Client: The target is 3-dehydroquinate dehydratase from bacteria, and the binder is a nanobody.
Target sequence: MKILLLNGVNMNMLGRRDPALYGTLTLVELEEIVSERAALIGATVVAEQSNCEGKLVDILQQTDADAVVFNAGAYSHYSYALRDCIECIAVPVVEVHMTDIYKRKEFRHTDVLADVCRARFYGNGINSYIEAVDFAVREWGKNE
Starting nanobody, numbered sequentially along the chain: EVQLVESGGGLVQAGGSLRLSCVASGIIIENNIIAWYRQPPGNERDWVATIVKKVIDYADSVKGRFTVSRDNAKNTLYLQMNSLEPEDTATYYCWDLTNKIWGQGTLVTVSS

Co-folded model of the target and the binder:
Amino acid sequence: MKILLLNGVNMNMLGRRDPALYGTLTLVELEEIVSERAALIGATVVAEQSNCEGKLVDILQQTDADAVVFNAGAYSHYSYALRDCIECIAVPVVEVHMTDIYKRKEFRHTDVLADVCRARFYGNGINSYIEAVDFAVREWGKNE
Amino acid sequence: EVQLVESGGGLVQAGGSLRLSCVASGIIIENNIIAWYRQPPGNERDWVATIVKKVIDYADSVKGRFTVSRDNAKNTLYLQMNSLEPEDTATYYCWDLTNKIWGQGTLVTVSS
């Protein structure tokens, strides 16, 4: 089973802040940890990240993955382009947020991707990604 | 059988410190994704921190005050809690995300 791990806007900045305040996790480490978890449960991960909304649309449309684990970053709050893309592609998308968006500023409470995604995991940091991968493998995993 | 046993909870004054332990059996903590969660009285469990290999990820509410460490020889995960506030009052659990196993919890009470 192949999973596209897709991270959107500003996710390349993970780990570039004060480690005493924000921990030591980088995007590369996140990708490695998620890939290793997926391998233990029978999936291969291809990781991509972009700050560009249009590039994220192109990646989603062109992917040959069996499922997508997607943290759109701030785009999740207002990108109808990504919403419409997810709705029109056949590949199931599982949404991720590292933070609990409902404990943040009010403008982050709207999530325009939620109802076109098959599930959503949020508020548990890297655990949200692990839960999303486990869900995707359980729901769409192939037994050979 | 996988078991996680938390300890080190107790009563502490605001501004104080406590160190919690999570001792594991049936797994090697270093090879698993292990997290600290807490459940305030009458509320749902909230994520506190996760350790995977050498990488540690903290919830915003505890960053700068709480520190996770691991002693691989003792197969033990620690949570060092500093600058405790009454809002930190909760039952603290360790969680093995890999095997989906909870510990029994240890109660921390922070008095004003």
């Amino acid at each position: 089973m192949k999973i596209l791990l897709l991270n959107g806007v500003n996710m390349n900045m993970l780990g570039r802040r004060d480690p005493a305040l924000y921990g030591t996790l980088t995007l590369v480490e996140l990708e490695e940890i998620v890939s290793e978890r997926a391998a233990l449960i029978g999936a291969t991960v291809v990781a991509e990240q972009s700050n560009c909304e249009g590039k994220l649309v192109d990646i989603l449309q062109q992917t040959d993955a069996d499922a997508v684990v997607f943290n759109a970053g701030a785009y999740s709050h207002y990108s109808y382009a990504l919403r419409d893309c997810i709705e029109c592609i056949a590949v199931p998308v599982v949404e991720v947020h590292m933070t609990d968006i409902y404990k943040r500023k009010e403008f982050r409470h709207t999530d325009v991707l939620a109802d076109v995604c098959r599930a959503r995991f949020y508020g548990n940091g890297i655990n949200s990604y692990i839960e999303a991968v486990d869900f995707a493998v359980r729901e769409w995993g192939k037994n050979e | 059988e996988v078991q996680l046993v938390e300890s080190g909870g107790g009563l502490v004054q605001a501004g104080g410190s406590l160190r919690l332990s999570c001792v594991a059996s049936g797994i090697i903590i270093e090879n698993n994704i292990i997290a600290w969660y807490r459940q305030p009285p009458g509320n749902e469990r909230d994520w506190v921190a996760t350790i995977v290999k050498k990488v540690i990820d903290y919830a915003d509410s505890v960053k700068g005050r709480f520190t996770v460490s691991r002693d691989n020889a003792k197969n033990t995960l620690y949570l060092q809690m500093n600058s405790l506030e009454p809002e930190d009052t909760a039952t603290y659990y360790c969680w093995d995300l890999t095997n989906k196993i909870w510990g029994q919890g240890t109660l921390v009470t922070v008095s004003s």
Every effect discussed here is computed, from modelled structures and scores of their binding interfaces, and none is measured. Take I56T together with D57E, neighbours in CDR2. What happens?

Consultant: The pair is predicted to boost binding by a large margin, so both substitutions carry forward. In the starting design, the backbone of I56 hydrogen-bonds with the target's T24, while its greasy side chain has no listed contact. T56 keeps that backbone pairing, extends it to the target's L25, and adds a side-chain hydrogen bond to the backbone of T24. Next door, D57 touches L25 and hydrogen-bonds to the backbone of I126. E57 keeps both and also reaches the target's G125 and I126. The binder's T50 loses its contacts with I126 and N127, a small cost. A likely reason for the gain is that a polar side chain at 56 can bond where isoleucine cannot, but the pair doesn't show how much each substitution contributes.

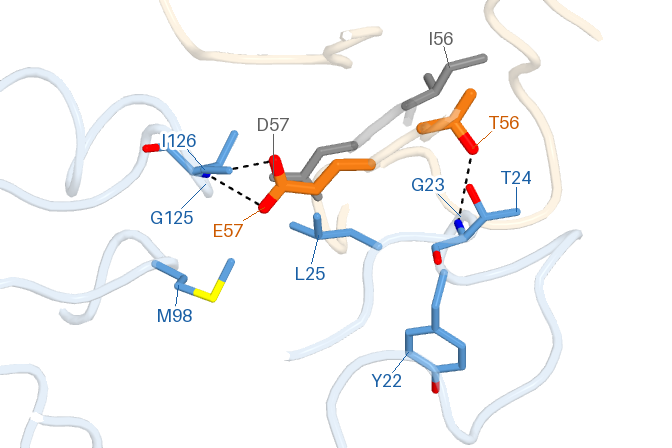
Close-up of I56T and D57E, with the old side chains in gray, the new ones in orange and the target's residues, including T24, L25, G125 and I126, in blue. Each close-up shows one of several predicted models, with close polar atoms joined by dashes; the text goes by what most predictions agree on, which may be fewer bonds.

Client: Starting from that running best, what about N31R in CDR1 with T56L in CDR2?

Consultant: This variant is predicted to diminish binding, and the running best stays. Position 31 has no lasting contact with the target as either asparagine or arginine, so the visible change is at 56. L56 keeps the backbone pairing with the target's T24 but loses the one with L25, along with the side-chain hydrogen bond to T24's backbone. Leucine has no polar group to replace that bond, which probably explains part of the loss. N31R could still contribute in a way the contacts don't reveal.

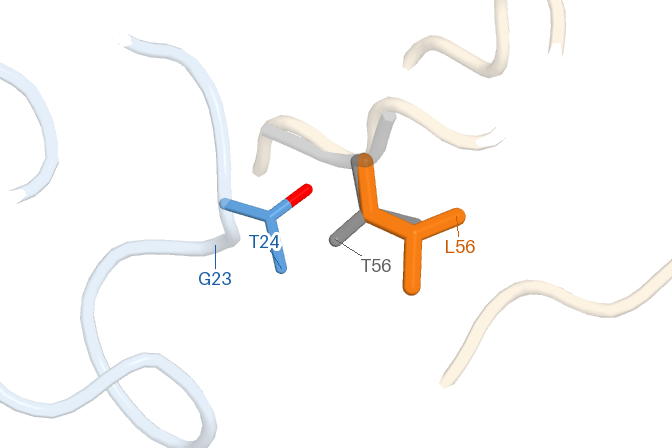
Close-up of T56L beside the target's G23 and T24.

Client: And I33R with A35V, both in CDR1?

Consultant: Binding is expected to weaken, so neither substitution is kept. In the running best, I33 rests against the target's I130, a greasy contact, and A35 only grazes N127. R33 instead forms a salt bridge with the target's E29 and a hydrogen bond to the backbone of T24, while V35 touches nothing consistently. On paper that looks like a gain in polar contacts. However, the nanobody also sits differently on the target in this model, so the new bonds come with a rearranged interface. Perhaps they don't repay the lost hydrophobic contact, but the contacts alone don't settle it.

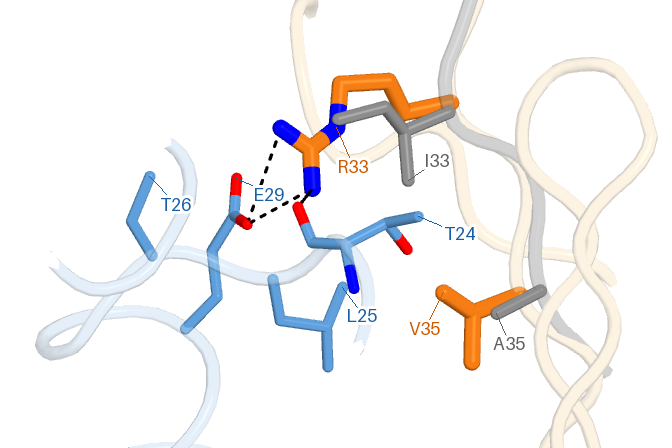
Close-up of I33R and A35V, with the old binder laid onto the new pose, near the target's T24, L25, T26 and E29.

Client: What if A35D in CDR1 is combined with L97N in CDR3?

Consultant: The prediction is a large loss, and the running best is unchanged. L97 lies against the target's N127 and I130, and A35 sits near the same N127. With D35 and N97 in place, the model no longer settles on a reliable way of docking, so no new contacts can be read. One plausible factor is that asparagine is a poor substitute for leucine against the greasy side chain of I130. The added charge at 35 may matter too, and the pair can't separate the two.

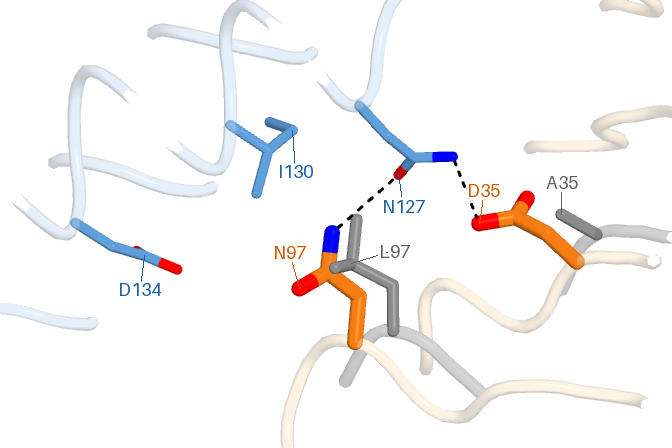
Close-up of A35D and L97N near the target's N127, I130 and D134.

Client: Back in CDR2, how does K53N with T56F fare?

Consultant: Much worse, according to the prediction, and neither is carried forward. K53 makes a salt bridge with the target's E36, and N53 makes no dependable contact at all. F56 keeps the backbone pairing with the target's T24 and L25, but the side-chain hydrogen bond to T24's backbone disappears. Asparagine is uncharged and phenylalanine has no hydroxyl, so each substitution removes a polar interaction. Which one hurts more is unknown.

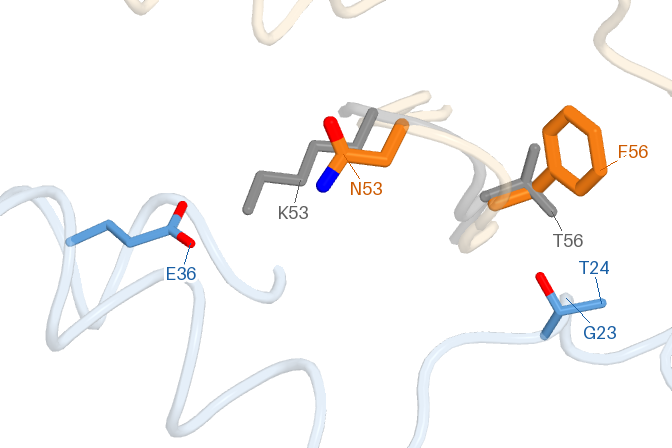
Close-up of K53N and T56F near the target's G23, T24 and E36.

Client: Now a single substitution, V55A, also in CDR2.

Consultant: V55A is predicted to boost binding, and it becomes part of the running best. V55 touches the target's L25 and E29, whereas the smaller A55 keeps only L25. Elsewhere, the binder's Y37 gains a hydrogen bond to N127, T50 loses its own bond to that residue, and E57 drops its contact with L25. The direct contacts shrink, so they don't explain the gain by themselves. Less bulk may let this stretch of CDR2 sit more comfortably, which is an inference from size alone.

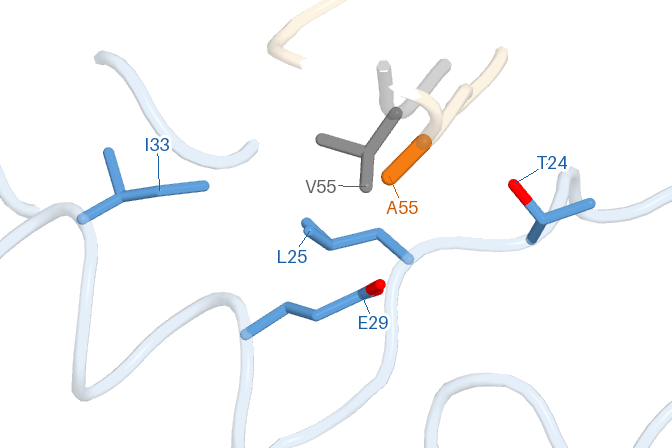
Close-up of V55A near the target's T24, L25, E29 and I33.

Client: With A55 in place, what does E57D do?

Consultant: It is predicted to diminish binding, so E57 remains. E57 touches the target's G125 and I126 and hydrogen-bonds through its side chain to the backbone of I126. D57 gives all of that up and touches only L25. The charge is the same, so the shorter side chain is the likely culprit. Because this variant changes nothing else, it supports glutamate over aspartate at 57 in this setting.

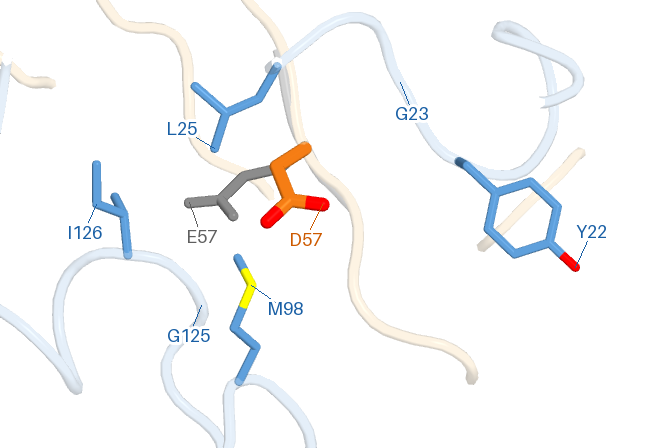
Close-up of E57D near the target's Y22, G23, L25, M98, G125 and I126.

Client: And I34M in CDR1 with K53R in CDR2?

Consultant: Computed binding improves, and both substitutions join the running best. Residue 34 has no stable contact with the target before or after. At 53, lysine's salt bridge with the target's E36 becomes an arginine bridging both E32 and E36. A positive charge suits this acidic patch, and the second partner may account for the gain. Still, I34M comes along in the same variant and could have an indirect effect.

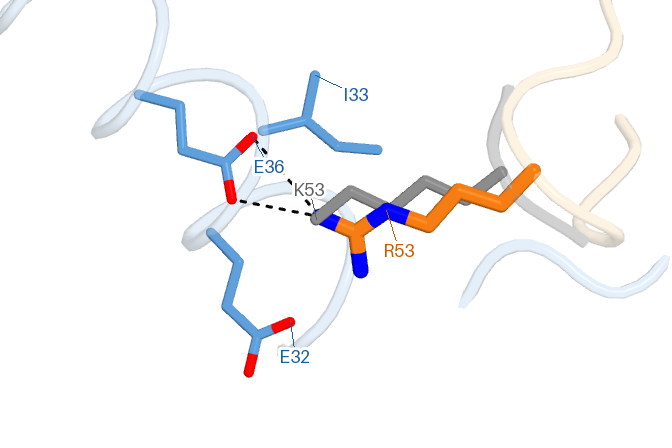
Close-up of K53R near the target's E32, I33 and E36.

Client: Then R53Y with Y58V, both in CDR2?

Consultant: Predicted binding drops sharply, and the running best holds. R53 bridges the target's E32 and E36, while Y53 manages only a hydrogen bond to E36. Y58 lies against the target's G23, a contact that V58 doesn't keep. Farther along the binder, K63 loses its contact with L21, and G64 loses its backbone pairing with A20. Losing the positive charge and the broad aromatic ring are both plausible causes, and the variant doesn't divide the blame.

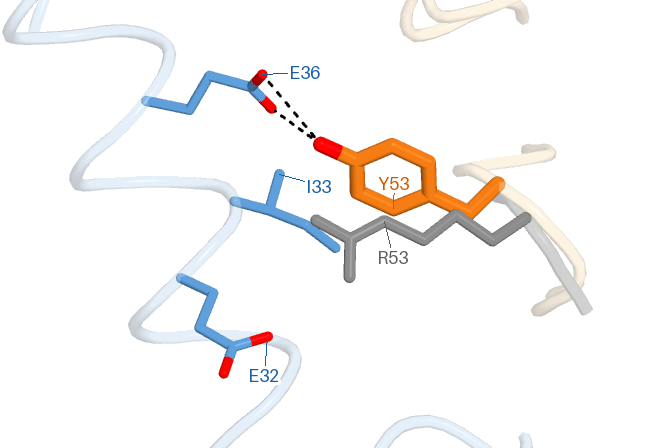
Close-up of R53Y near the target's E32, I33 and E36.

Client: What about R53D alone?

Consultant: This one is predicted to diminish binding severely, so R53 stays. Arginine's salt bridges with the target's E32 and E36 can't survive a switch to a negative side chain. The model finds no trustworthy docking arrangement for D53, so there are no replacement contacts to describe. Repulsion between like charges is the natural inference, and here no second substitution clouds the result.

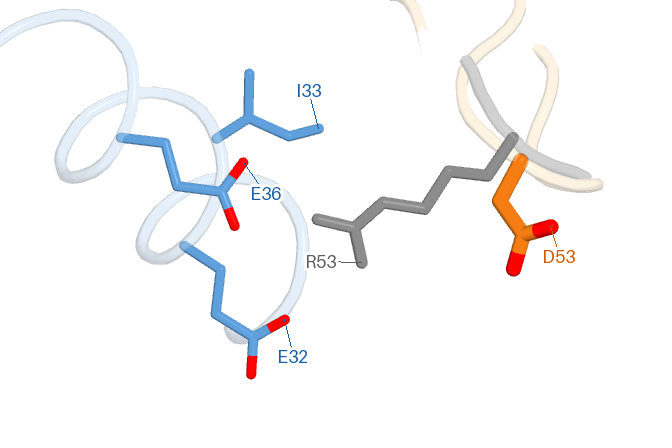
Close-up of R53D near the target's E32, I33 and E36.

Client: And A55T with Y58M?

Consultant: The outlook is far worse, and neither substitution is kept. T55 holds on to the target's L25 and adds E29, and the binder's E57 regains L25. Against that, M58 swaps the tyrosine's contact with G23 for one with Y22, R53 loses its salt bridge with E32, and the binder's D60 loses its own with R104. The lost charge pairs may well outweigh the added touches. Whether T55 or M58 causes the disruption can't be told.

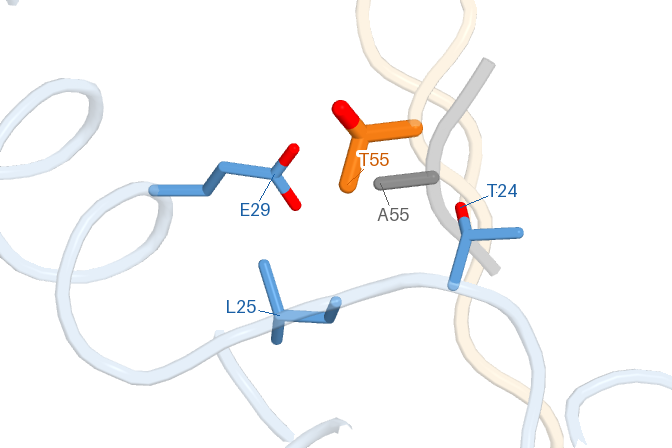
Close-up of A55T near the target's T24, L25 and E29.

Client: How about K54L with A55L, side by side in CDR2?

Consultant: Binding is predicted to weaken, and the running best stands. The backbone of K54 hydrogen-bonds to the target's T24, while L54 makes only marginal contact there. L55 keeps L25 and reaches E29, but R53 again loses its bridge to E32. Extra bulk at 55 may disturb the neighbouring contacts, though K54L could be equally responsible.

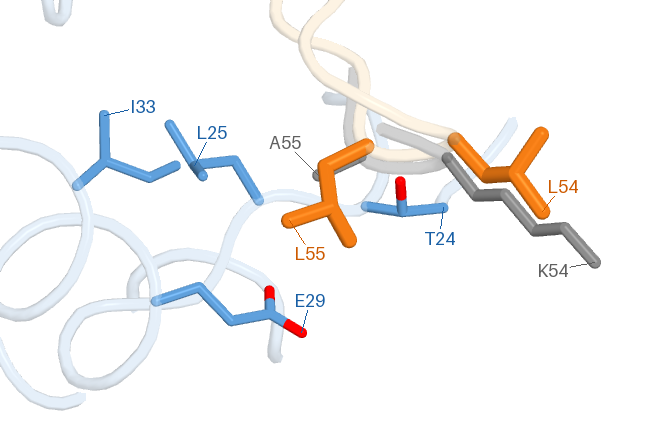
Close-up of K54L and A55L near the target's T24, L25, E29 and I33.

Client: What does A55G do alongside T98D in CDR3?

Consultant: Together they are predicted to boost binding, and both carry forward. A55 touches the target's L25. G55 gives that up, but its backbone hydrogen-bonds to E29. The binder's V52 and K54 now touch E29 as well, and K54's backbone bonds to it. In exchange, R53 keeps E36 but loses E32, and the binder's K100 loses a salt bridge with D134. Position 98 has no consistent contact before or after. Glycine's lack of a side chain may allow the closer approach to E29, but T98D's share remains unknown.

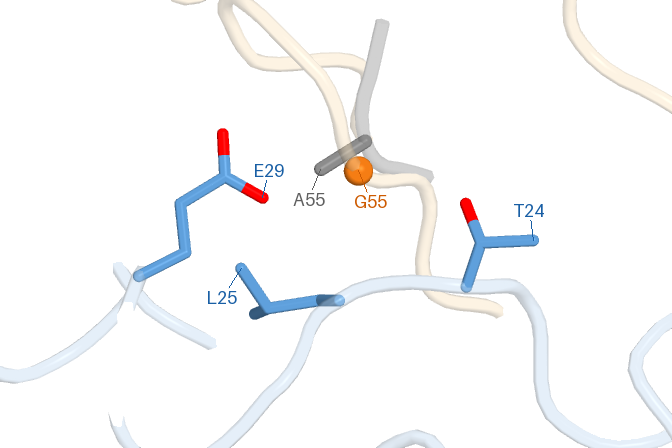
Close-up of A55G near the target's T24, L25 and E29.

Client: With G55 present, what about R53G?

Consultant: Predicted binding is essentially unchanged, so the running best is kept. R53's salt bridge with the target's E36 vanishes, and G53 puts nothing in its place. V52 and K54 lose their contacts with E29, while K54's backbone bonds to T24 instead and the binder's I33 gains the target's R37. Those shifts may offset one another. The charge at 53 therefore looks helpful rather than essential here.

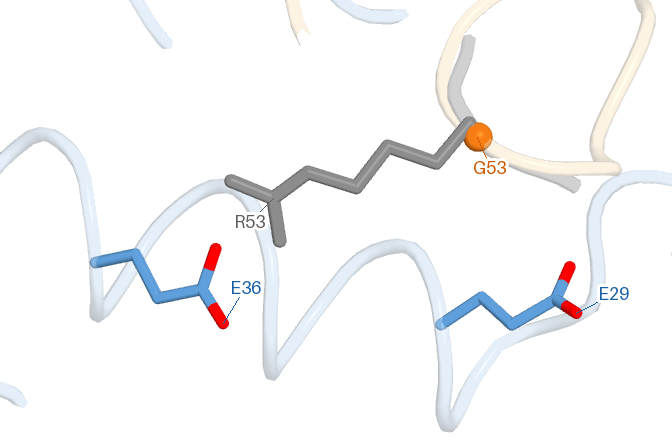
Close-up of R53G near the target's E29 and E36.

Client: And T56S?

Consultant: It leaves predicted binding about level, and T56 remains. S56 reproduces every contact of T56: the backbone pairing with the target's T24 and L25, and the side-chain hydrogen bond to T24's backbone. Both residues carry a hydroxyl, which fits the even result.

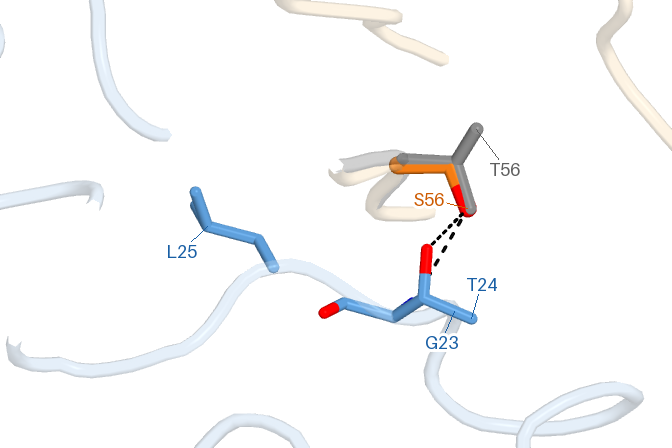
Close-up of T56S near the target's G23, T24 and L25.

Client: Which design is the overall best, then?

Consultant: It is the one carrying I34M, K53R, V55G, I56T, D57E and T98D, predicted to bind far more strongly than the start.
Final sequence: EVQLVESGGGLVQAGGSLRLSCVASGIIIENNIMAWYRQPPGNERDWVATIVRKGTEYADSVKGRFTVSRDNAKNTLYLQMNSLEPEDTATYYCWDLDNKIWGQGTLVTVSS

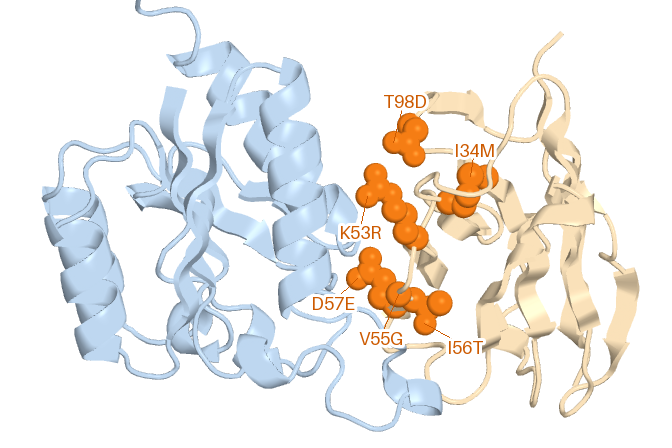
The whole final complex, with the target in pale blue, the binder in pale orange and the side chains that differ from the start as orange spheres.

Client: So what does this target want from a binder?

Consultant: The predictions favor a CDR2 that lies along the target's 23–29 stretch and reaches its acidic helix. At 56, choose a small hydroxyl residue, threonine or serine; leucine and phenylalanine both fare worse, though each was tested with a partner. At 57, glutamate is favored over aspartate. At 55, keep the residue small: alanine beats valine on its own, and glycine does well alongside T98D, while threonine and leucine appear only in losing pairs.

At 53, arginine or lysine can pair with the target's E36, and glycine is tolerated in the final setting, but avoid aspartate. Keep Y58, since valine and methionine both accompany large predicted losses, with the caveat that neither was tested alone. The greasy contacts of I33 and L97 with I130 also look worth keeping, on similarly shared evidence. Y37, D46, W47, D60, K63 and G64 contribute contacts in the final model too, but no substitution tests them directly.